# Editing a nanobody against an XRE-family transcriptional regulator

The target is a Methylobacteriaceae transcriptional regulator with an XRE-family HTH domain, possibly represented here by a single domain.

Target sequence: MTPDDFKAWRLALGFSQQEAADRLGVSRGSVENYERGHRREDHRPVEIPLPIERSCQAVALEEADKRGDVKLLTGELKARVLRMSELLRERKVKA

Starting nanobody, numbered sequentially along the chain: EVQLVESGGGVVQPGGSLRLSCVASRIISSKSSKAWYRQTPGNQRDWLATITSDGKTGYADSVKGRFTVSRDNAKNTVYLQMNSLRPEDTALYYCRDERYLYWGQGTLVTVSS

The two are predicted to dock like this:
Amino acid sequence: MTPDDFKAWRLALGFSQQEAADRLGVSRGSVENYERGHRREDHRPVEIPLPIERSCQAVALEEADKRGDVKLLTGELKARVLRMSELLRERKVKA
Amino acid sequence: EVQLVESGGGVVQPGGSLRLSCVASRIISSKSSKAWYRQTPGNQRDWLATITSDGKTGYADSVKGRFTVSRDNAKNTVYLQMNSLRPEDTALYYCRDERYLYWGQGTLVTVSS
Repeated sequence: MTPDDFKAWRLALGFSQQEAADRLGVSRGSVENYERGHRREDHRPVEIPLPIERSCQAVALEEADKRGDVKLLTGELKARVLRMSELLRERKVKA
Repeated sequence: EVQLVESGGGVVQPGGSLRLSCVASRIISSKSSKAWYRQTPGNQRDWLATITSDGKTGYADSVKGRFTVSRDNAKNTVYLQMNSLRPEDTALYYCRDERYLYWGQGTLVTVSS
């Protein structure tokens, strides 16, 4: 997950940086660093951790469900949802 | 279970060199961003160097020009080459995986005459 991917995720959901931080359980400063790709103070490169990437996917799924808006499902998340939907449909047919 | 193992620490004279190694377990992607930190007693861990997933490097001002981070993805290993060592470089040196958020146990470097 790149800084541009993270920002796209946040903007697609209509979140401010503070709202994204609240939903991910991190500080607003962390969200700023994820979108910038480094810390401002010492220019240390910042990579988005795997738990944060997973949380972004979970939040997008929750919002897509709540809003009834499947357009919020993009990339690998969309592909995974489609695969699981097909598996669930197949299970009902065999029952 | 140990996910990262640092080695290569020891005692060297001022002006000497050491190469630290950090071997990651197979569950950690060999391409994930890795960083080196160090810690002295009573202080927080200080960031030293990072090698990103695309191979770019970044260094703290205190070590820039003296330390070099590199990686060997085939061995799942990251290195810290430390040159022109000074007594103030004496510390416990840690490797961290910045994607999986694991720390190693540390390797001690002592720079003393």

All structures and binding effects here are computed estimates that would need confirming by experiment.

## Variant 1: S33A and T57I

Per the model, binding after S33A and T57I improves on the starting design. In CDR1, Ala33 still rests against target Glu47, though without the backbone hydrogen bond that Ser33 makes. In CDR2, Ile57 grazes target Pro45, where Thr57 has no lasting contact. These small shifts don't clearly explain the gain, and neither edit can be credited alone. This variant becomes the template.

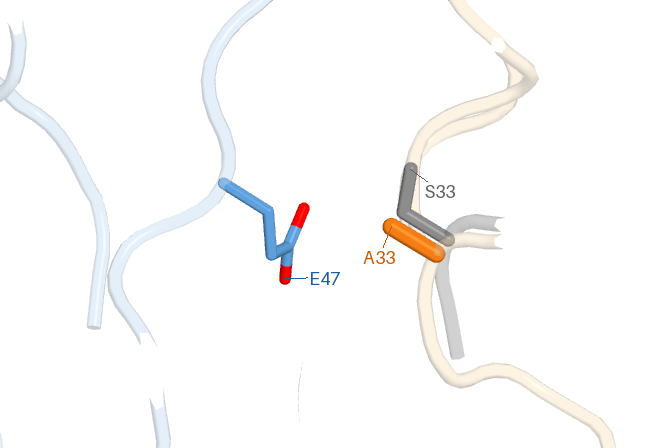
S33A beside target Glu47, with the old side chain gray, the new one orange and the target's residues blue. The close-ups each come from a single predicted structure, whose polar contacts are dashed; the discussion ignores those that don't recur across predictions.

## Variant 2: G58A and R99K

When G58A and R99K are modeled, the complex is strongly destabilized relative to the template. Ala58 in CDR2 makes fuller contact with target Pro45 than glycine does. Lys99 in CDR3 keeps arginine's packing and backbone hydrogen bond with target Leu50, and its salt bridge to target Glu53. Framework Trp47 loses touch with target Asp42, but the contacts hardly account for so large a drop. Both edits are discarded.

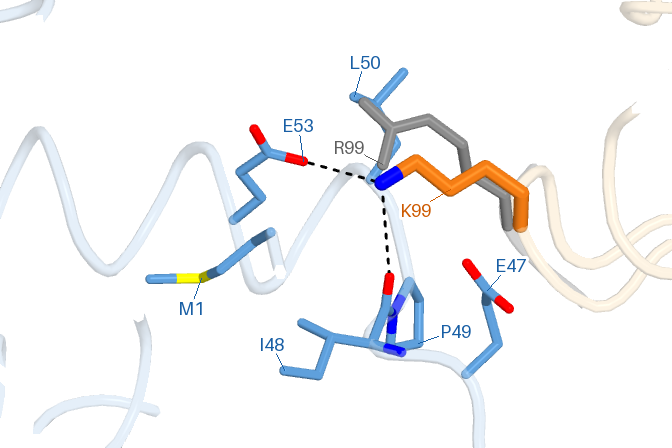
R99K with target residues including Leu50 and Glu53.

## Variant 3: A33G and L101Q

Probably, A33G and L101Q leave the nanobody binding more tightly. Gly33 trades alanine's packing against target Glu47 for a backbone hydrogen bond, and CDR3's Glu98 now meets Glu47 too. Also in CDR3, Gln101 keeps leucine's contact with target Pro49 but not Pro51, while binder Trp47 loses target Asp42. Removing the methyl group may let the backbone approach Glu47 more closely, although the edits are tested together. Both join the template.

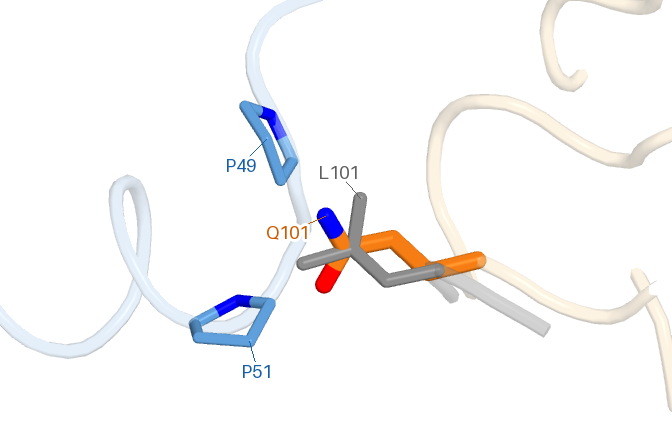
L101Q next to target Pro49 and Pro51.

## Variant 4: T52L and Y100E

With T52L and Y100E in place, the nanobody is predicted to underperform the template. Leu52 in CDR2 extends threonine's contact with target Pro45 to Val46 and Glu47. Glu100 in CDR3 still lies against target Leu50, but a carboxylate is generally a poorer partner for leucine than an aromatic ring. Binder Glu98 also loses target Glu47. Either edit could be responsible, and neither is kept.

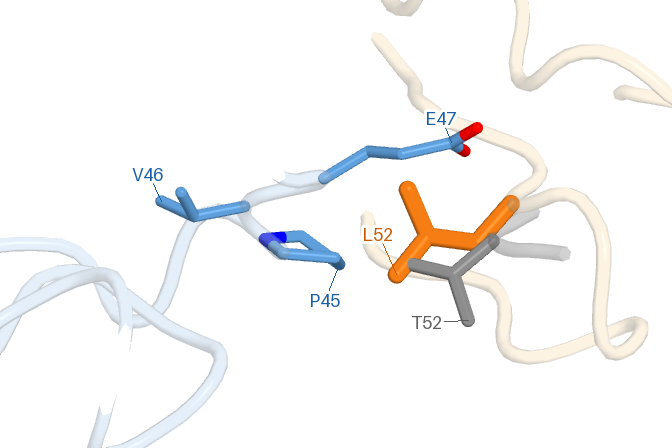
T52L alongside target Pro45, Val46 and Glu47.

## Variant 5: E98D

Due to E98D, the modeled interaction is severely undermined. Glu98 sits against target Glu47, whereas the shorter Asp98 only brushes target Pro3, and binder Gly33 loses its hydrogen bond to Glu47. The charge is the same, so glutamate's extra reach likely helps seat this part of the interface. Glu98 stays.

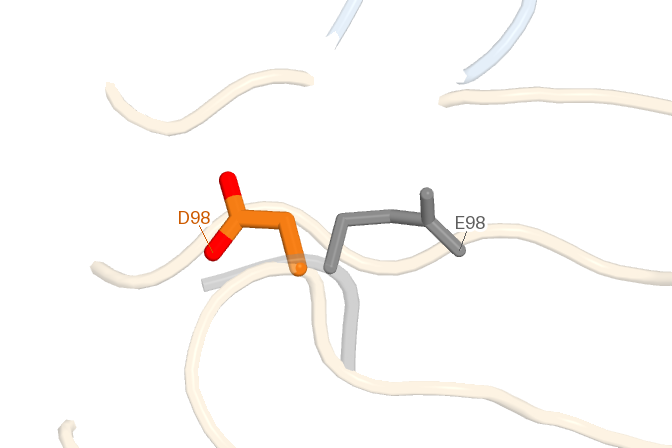
E98D with the old binder overlaid on the new pose, and no target residue close enough to draw.

## Variant 6: T52S

Applied to the template, T52S disfavors predicted binding. Thr52 nestles against target Pro45, while Ser52 only skims Pro45 and Glu47. Serine keeps the hydroxyl but lacks the methyl group, which plausibly supplies a useful nonpolar contact with the proline ring. The template keeps Thr52.

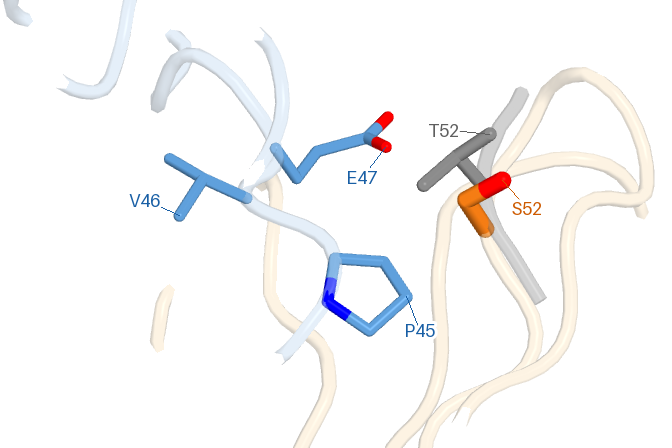
T52S near target Pro45, Val46 and Glu47.

## Variant 7: K56L

Per the model, binding after K56L falls far below the template's. Lys56 in CDR2 lightly touches target Pro3, Arg36, Gly37 and Pro45. With leucine, the nanobody docks differently and residue 56 lands against target His43. Faint as lysine's contacts are, a long, positively charged side chain here may help set the orientation. The edit is dropped.

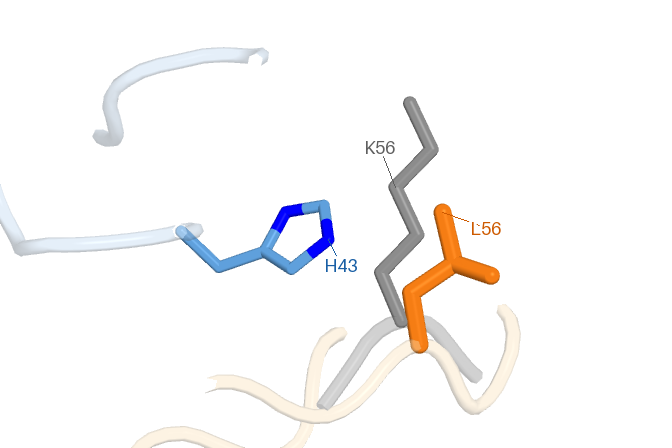
K56L and target His43, with the old binder overlaid on the new pose.

## Variant 8: T50I

When T50I is modeled, the complex is heavily destabilized. Thr50 in CDR2 lies against target Pro45, but with isoleucine the model finds no reliable placement for the nanobody, so there are no new contacts to interpret. A hydrophobic residue might seem a natural partner for proline, but the extra bulk may not fit, or the hydroxyl may be needed. Thr50 is retained.

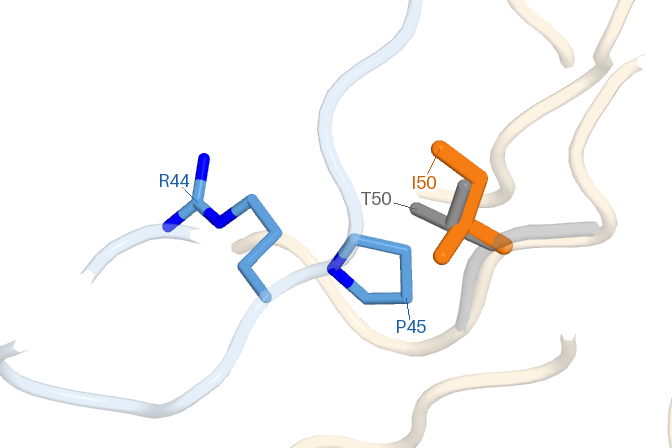
T50I near target Arg44 and Pro45, with the variant overlaid on the earlier design's pose.

## Variant 9: K56R

Probably, K56R tightens the nanobody's hold on the target. In place of lysine's glancing contacts, Arg56 settles against target Pro3 and hydrogen-bonds to the backbone of target Gly37 and Val46. Its broad guanidinium group is well suited to bridging backbone carbonyls, which likely anchors CDR2.

Binder Arg99 also gains contact with target Glu47. Binder Asp54 now meets target Thr2, though it also comes close to the like charge of Glu47. Arg56 enters the template.

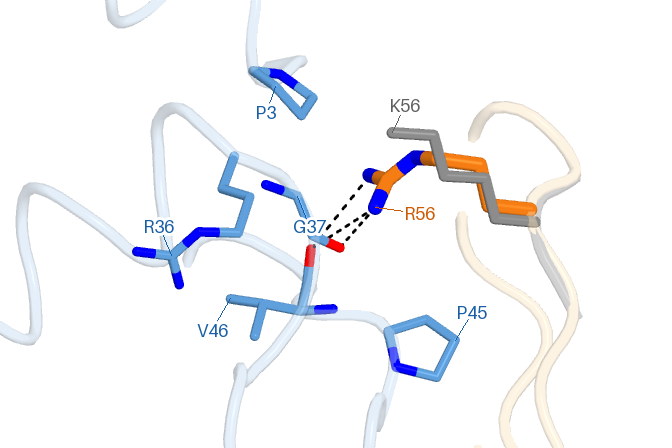
K56R among target Pro3, Arg36, Gly37, Pro45 and Val46.

## Variant 10: T52N

With T52N in place, the nanobody is expected to fall short of the template. Thr52 now touches target Pro45, Val46 and Glu47 only lightly, while Asn52 presses against Pro45 and hydrogen-bonds to the Val46 backbone. However, binder Asp54 moves away from target Thr2 and Glu47, and binder Arg56 loses target Pro3. The new bond may come at the cost of shifting the loop, and the edit is not kept.

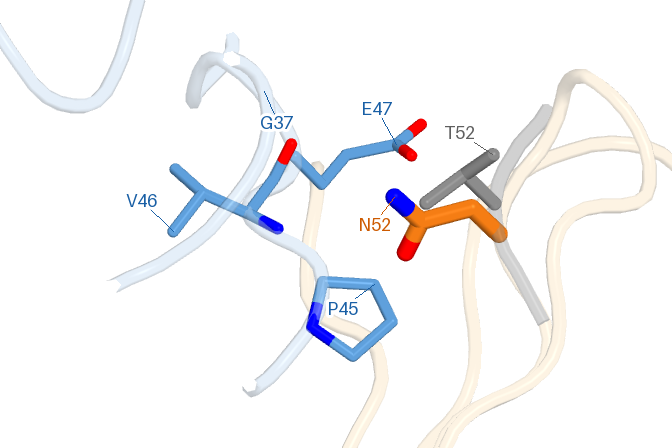
T52N with target Gly37, Pro45, Val46 and Glu47.

## Variant 11: S53G

Under S53G, the predicted interaction is essentially undisturbed. Ser53 in CDR2 hydrogen-bonds to target Glu47 through both its backbone and its side chain, and Gly53 preserves the backbone bond. That suggests the hydroxyl adds little overall. With no clear gain, the template keeps serine.

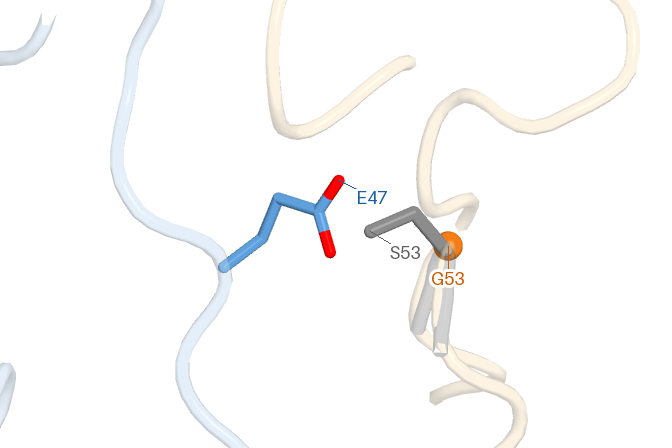
S53G beside target Glu47.

## Variant 12: T52I

Applied to the template, T52I lowers predicted binding. Ile52 turns threonine's light contacts with target Pro45, Val46 and Glu47 into firmer packing. Yet binder Gly33 loses its hydrogen bond to Glu47, and binder Asp54 withdraws from target Thr2 and Glu47. Since serine and asparagine also fare worse, threonine probably offers the size and polarity that fit without displacing neighbors. It stays.

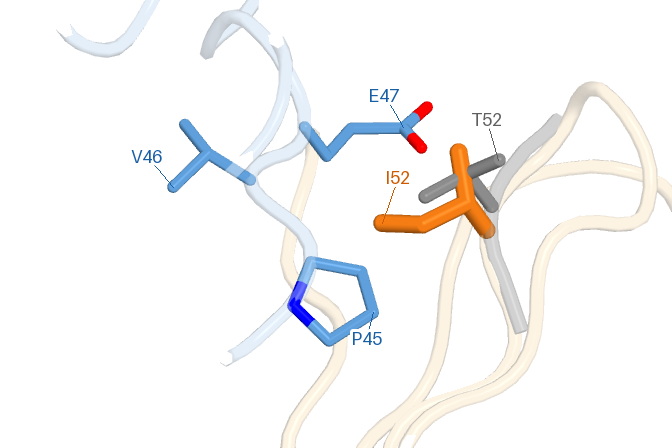
T52I against target Pro45, Val46 and Glu47.

## Variant 13: G33I and G58S

Per the model, binding after G33I and G58S drops sharply. In the template, Gly33 hydrogen-bonds to target Glu47 and Gly58 grazes target Pro45, but the variant has no dependable docked arrangement. A branched side chain at 33 could obstruct the backbone's approach, and serine could crowd position 58. The effects can't be separated, and both glycines remain.

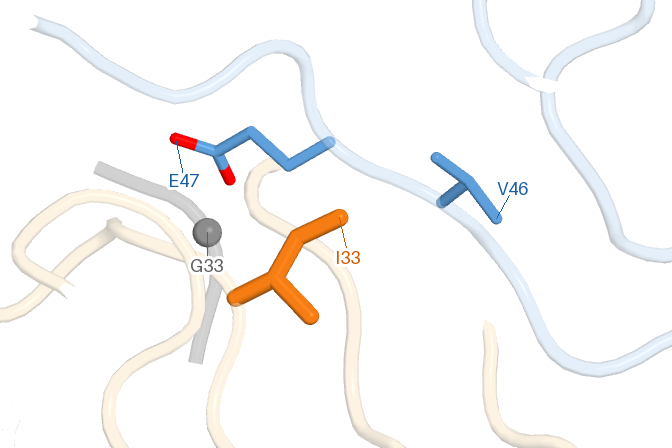
G33I near target Val46 and Glu47.

## Variant 14: D54K and I57F

When D54K and I57F are modeled, the complex is destabilized. Reversing the charge at CDR2 position 54 removes the like-charge pairing with target Glu47, but Lys54 forms no salt bridge and keeps only a faint version of aspartate's contact with target Thr2. Phe57 skims target Pro45 just as isoleucine does. Binder Arg56 loses target Pro3 and binder Arg99 loses Glu47, which may outweigh any electrostatic relief. Neither edit carries forward.

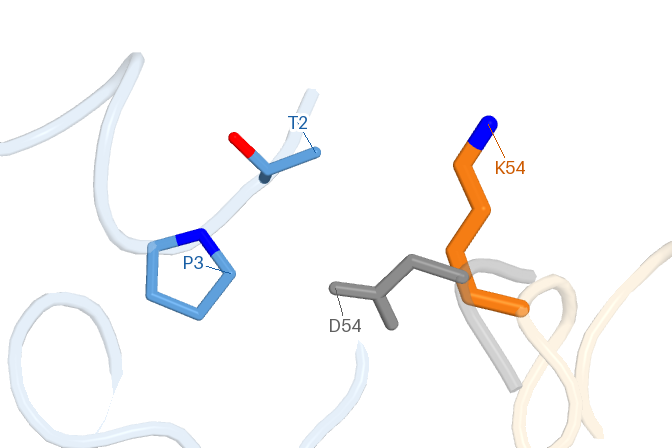
D54K beside target Thr2 and Pro3.

## Variant 15: S32N and T50I

Probably, S32N and T50I leave the nanobody binding far less tightly. Ser32 in CDR1 brushes target Glu47 and Thr50 rests on target Pro45, but after the edits the model cannot place the nanobody with confidence. T50I has this effect alone on an earlier template, so it is the likelier cause and we learn little about Asn32. The template is unchanged.

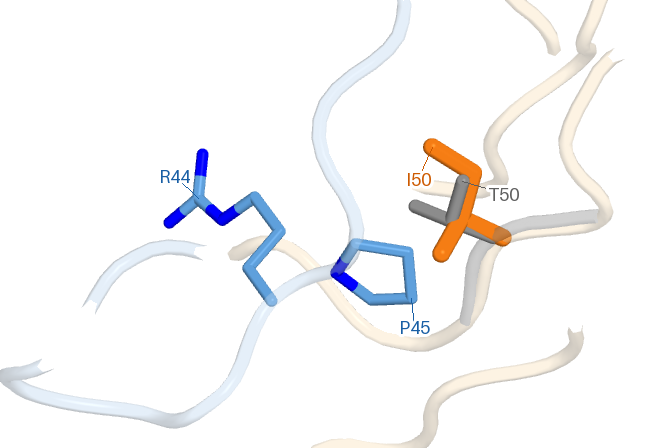
T50I by target Arg44 and Pro45, with the variant superposed on the earlier design's pose.

## Variant 16: R56Q

With R56Q in place, the modeled nanobody trails the template by a wide margin. Arginine's contact with target Pro3 and its hydrogen bonds to target Gly37 and Val46 give way to a different pose, with Gln56 against target His43. Leucine ends up there too. Glutamine can donate hydrogen bonds, so the position seems also to need length, positive charge or both. Arg56 stays.

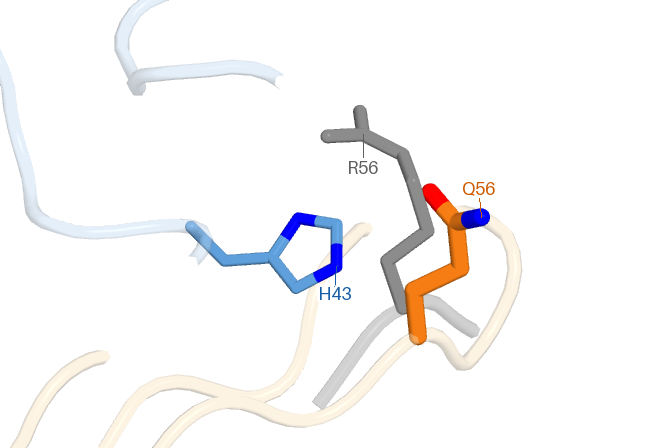
R56Q and target His43, with the old binder superposed on the new pose.

## Variant 17: S53Y and D54N

Due to S53Y and D54N, the computed interaction is badly weakened. Tyr53 keeps the backbone hydrogen bond to target Glu47 but replaces serine's side-chain bond with packing. Asn54 sheds aspartate's charge along with any steady target contact. Framework Tyr37 gains a hydrogen bond to target Arg44, while binder Arg56 and Arg99 lose target Pro3 and Glu47, respectively. The ring's bulk or the loss of aspartate may unseat CDR2, and both edits are discarded.

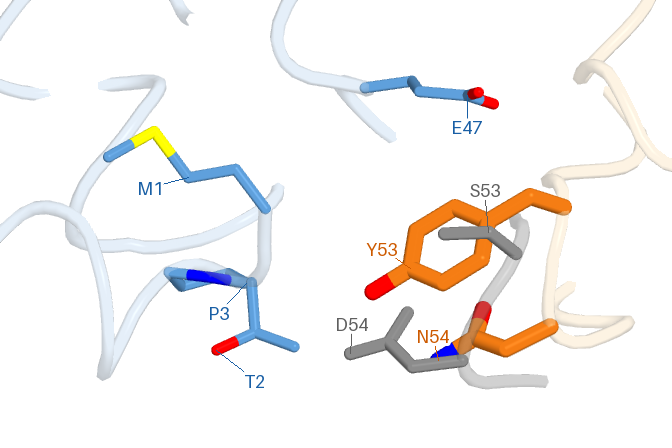
S53Y and D54N with target Met1, Thr2, Pro3 and Glu47.

## Variant 18: G33S

Applied to the template, G33S is predicted to disfavor binding. The restored Ser33 leans on target Glu47 without glycine's backbone hydrogen bond, and binder Asp54 moves away from Glu47. Serine does make that bond in the starting design, so context matters. In this template, even a small side chain seems to hinder the close approach, and Gly33 is kept.

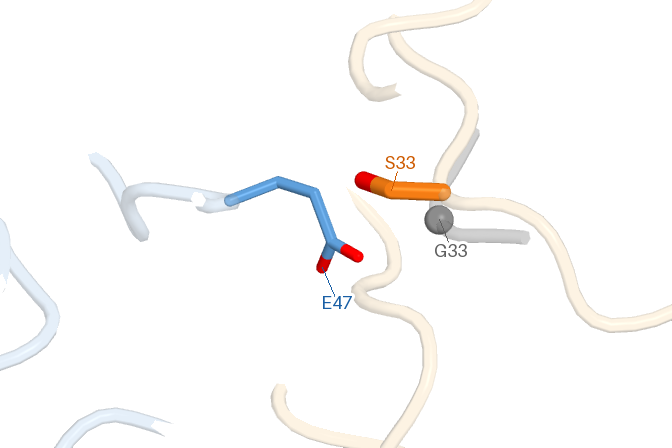
G33S next to target Glu47.

## Variant 19: R99Y

Per the model, binding after R99Y moves upward. Arg99 contacts target Glu47 and Leu50 and forms a salt bridge with target Glu53. Tyr99 keeps the backbone hydrogen bond to Leu50, gives up Glu47, lies across Pro49, Leu50 and Glu53, and hydrogen-bonds to Glu53. A ring covering the nonpolar start of this helix, with a hydroxyl available for the glutamate, apparently more than repays the lost salt bridge. The edit is kept.

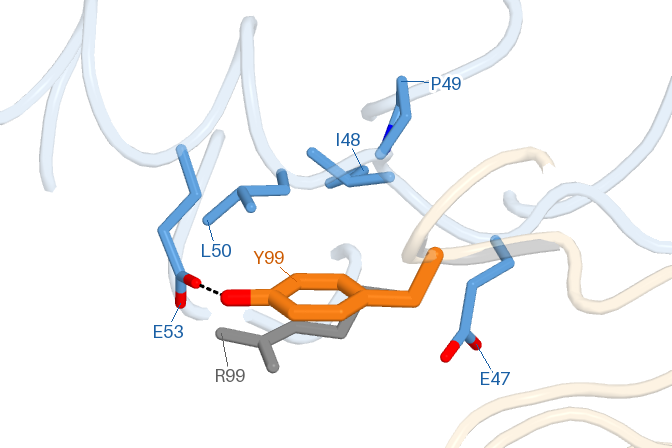
R99Y with target Glu47, Ile48, Pro49, Leu50 and Glu53.

## The resulting design

The best design overall is variant 19, carrying S33G, K56R, T57I, R99Y and L101Q. It is predicted to bind far better than the starting nanobody, with a confidently modeled interface.

Final sequence: EVQLVESGGGVVQPGGSLRLSCVASRIISSKSGKAWYRQTPGNQRDWLATITSDGRIGYADSVKGRFTVSRDNAKNTVYLQMNSLRPEDTALYYCRDEYYQYWGQGTLVTVSS

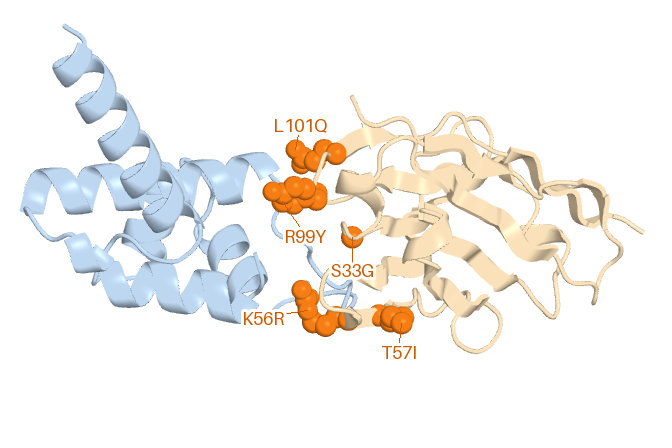
The whole final complex, with the target pale blue, the binder pale orange and side chains that differ from the start as orange spheres.

## What this target wants from a binder

The predictions favor a close fit along the target loop from Arg44 to Pro49 and the start of the following helix. Target Glu47 takes backbone hydrogen bonds from binder Gly33 and Ser53 and contacts binder Glu98. Glycine is favored at 33, serine and glycine both serve at 53, and 98 appears to need glutamate's length. Around target Pro45, binder Trp47 is joined by Thr50 and Thr52, and threonine beats every replacement tried at those two positions.

The clearest modeled gains come from arginine at binder position 56, reaching the backbone of target Gly37 and Val46, and tyrosine at 99, covering target Pro49, Leu50 and Glu53. Binder Tyr100 and Gln101 flank the latter patch, though neither position is tested alone.

The predictions argue against shorter, neutral residues at 56, isoleucine at 50 and aspartate at 98. Replacing Gly58 or Asp54 also looks risky, although that evidence comes only from paired edits. Extra contacts at one residue are a poor guide here, because they often come with lost contacts elsewhere and weaker predicted binding.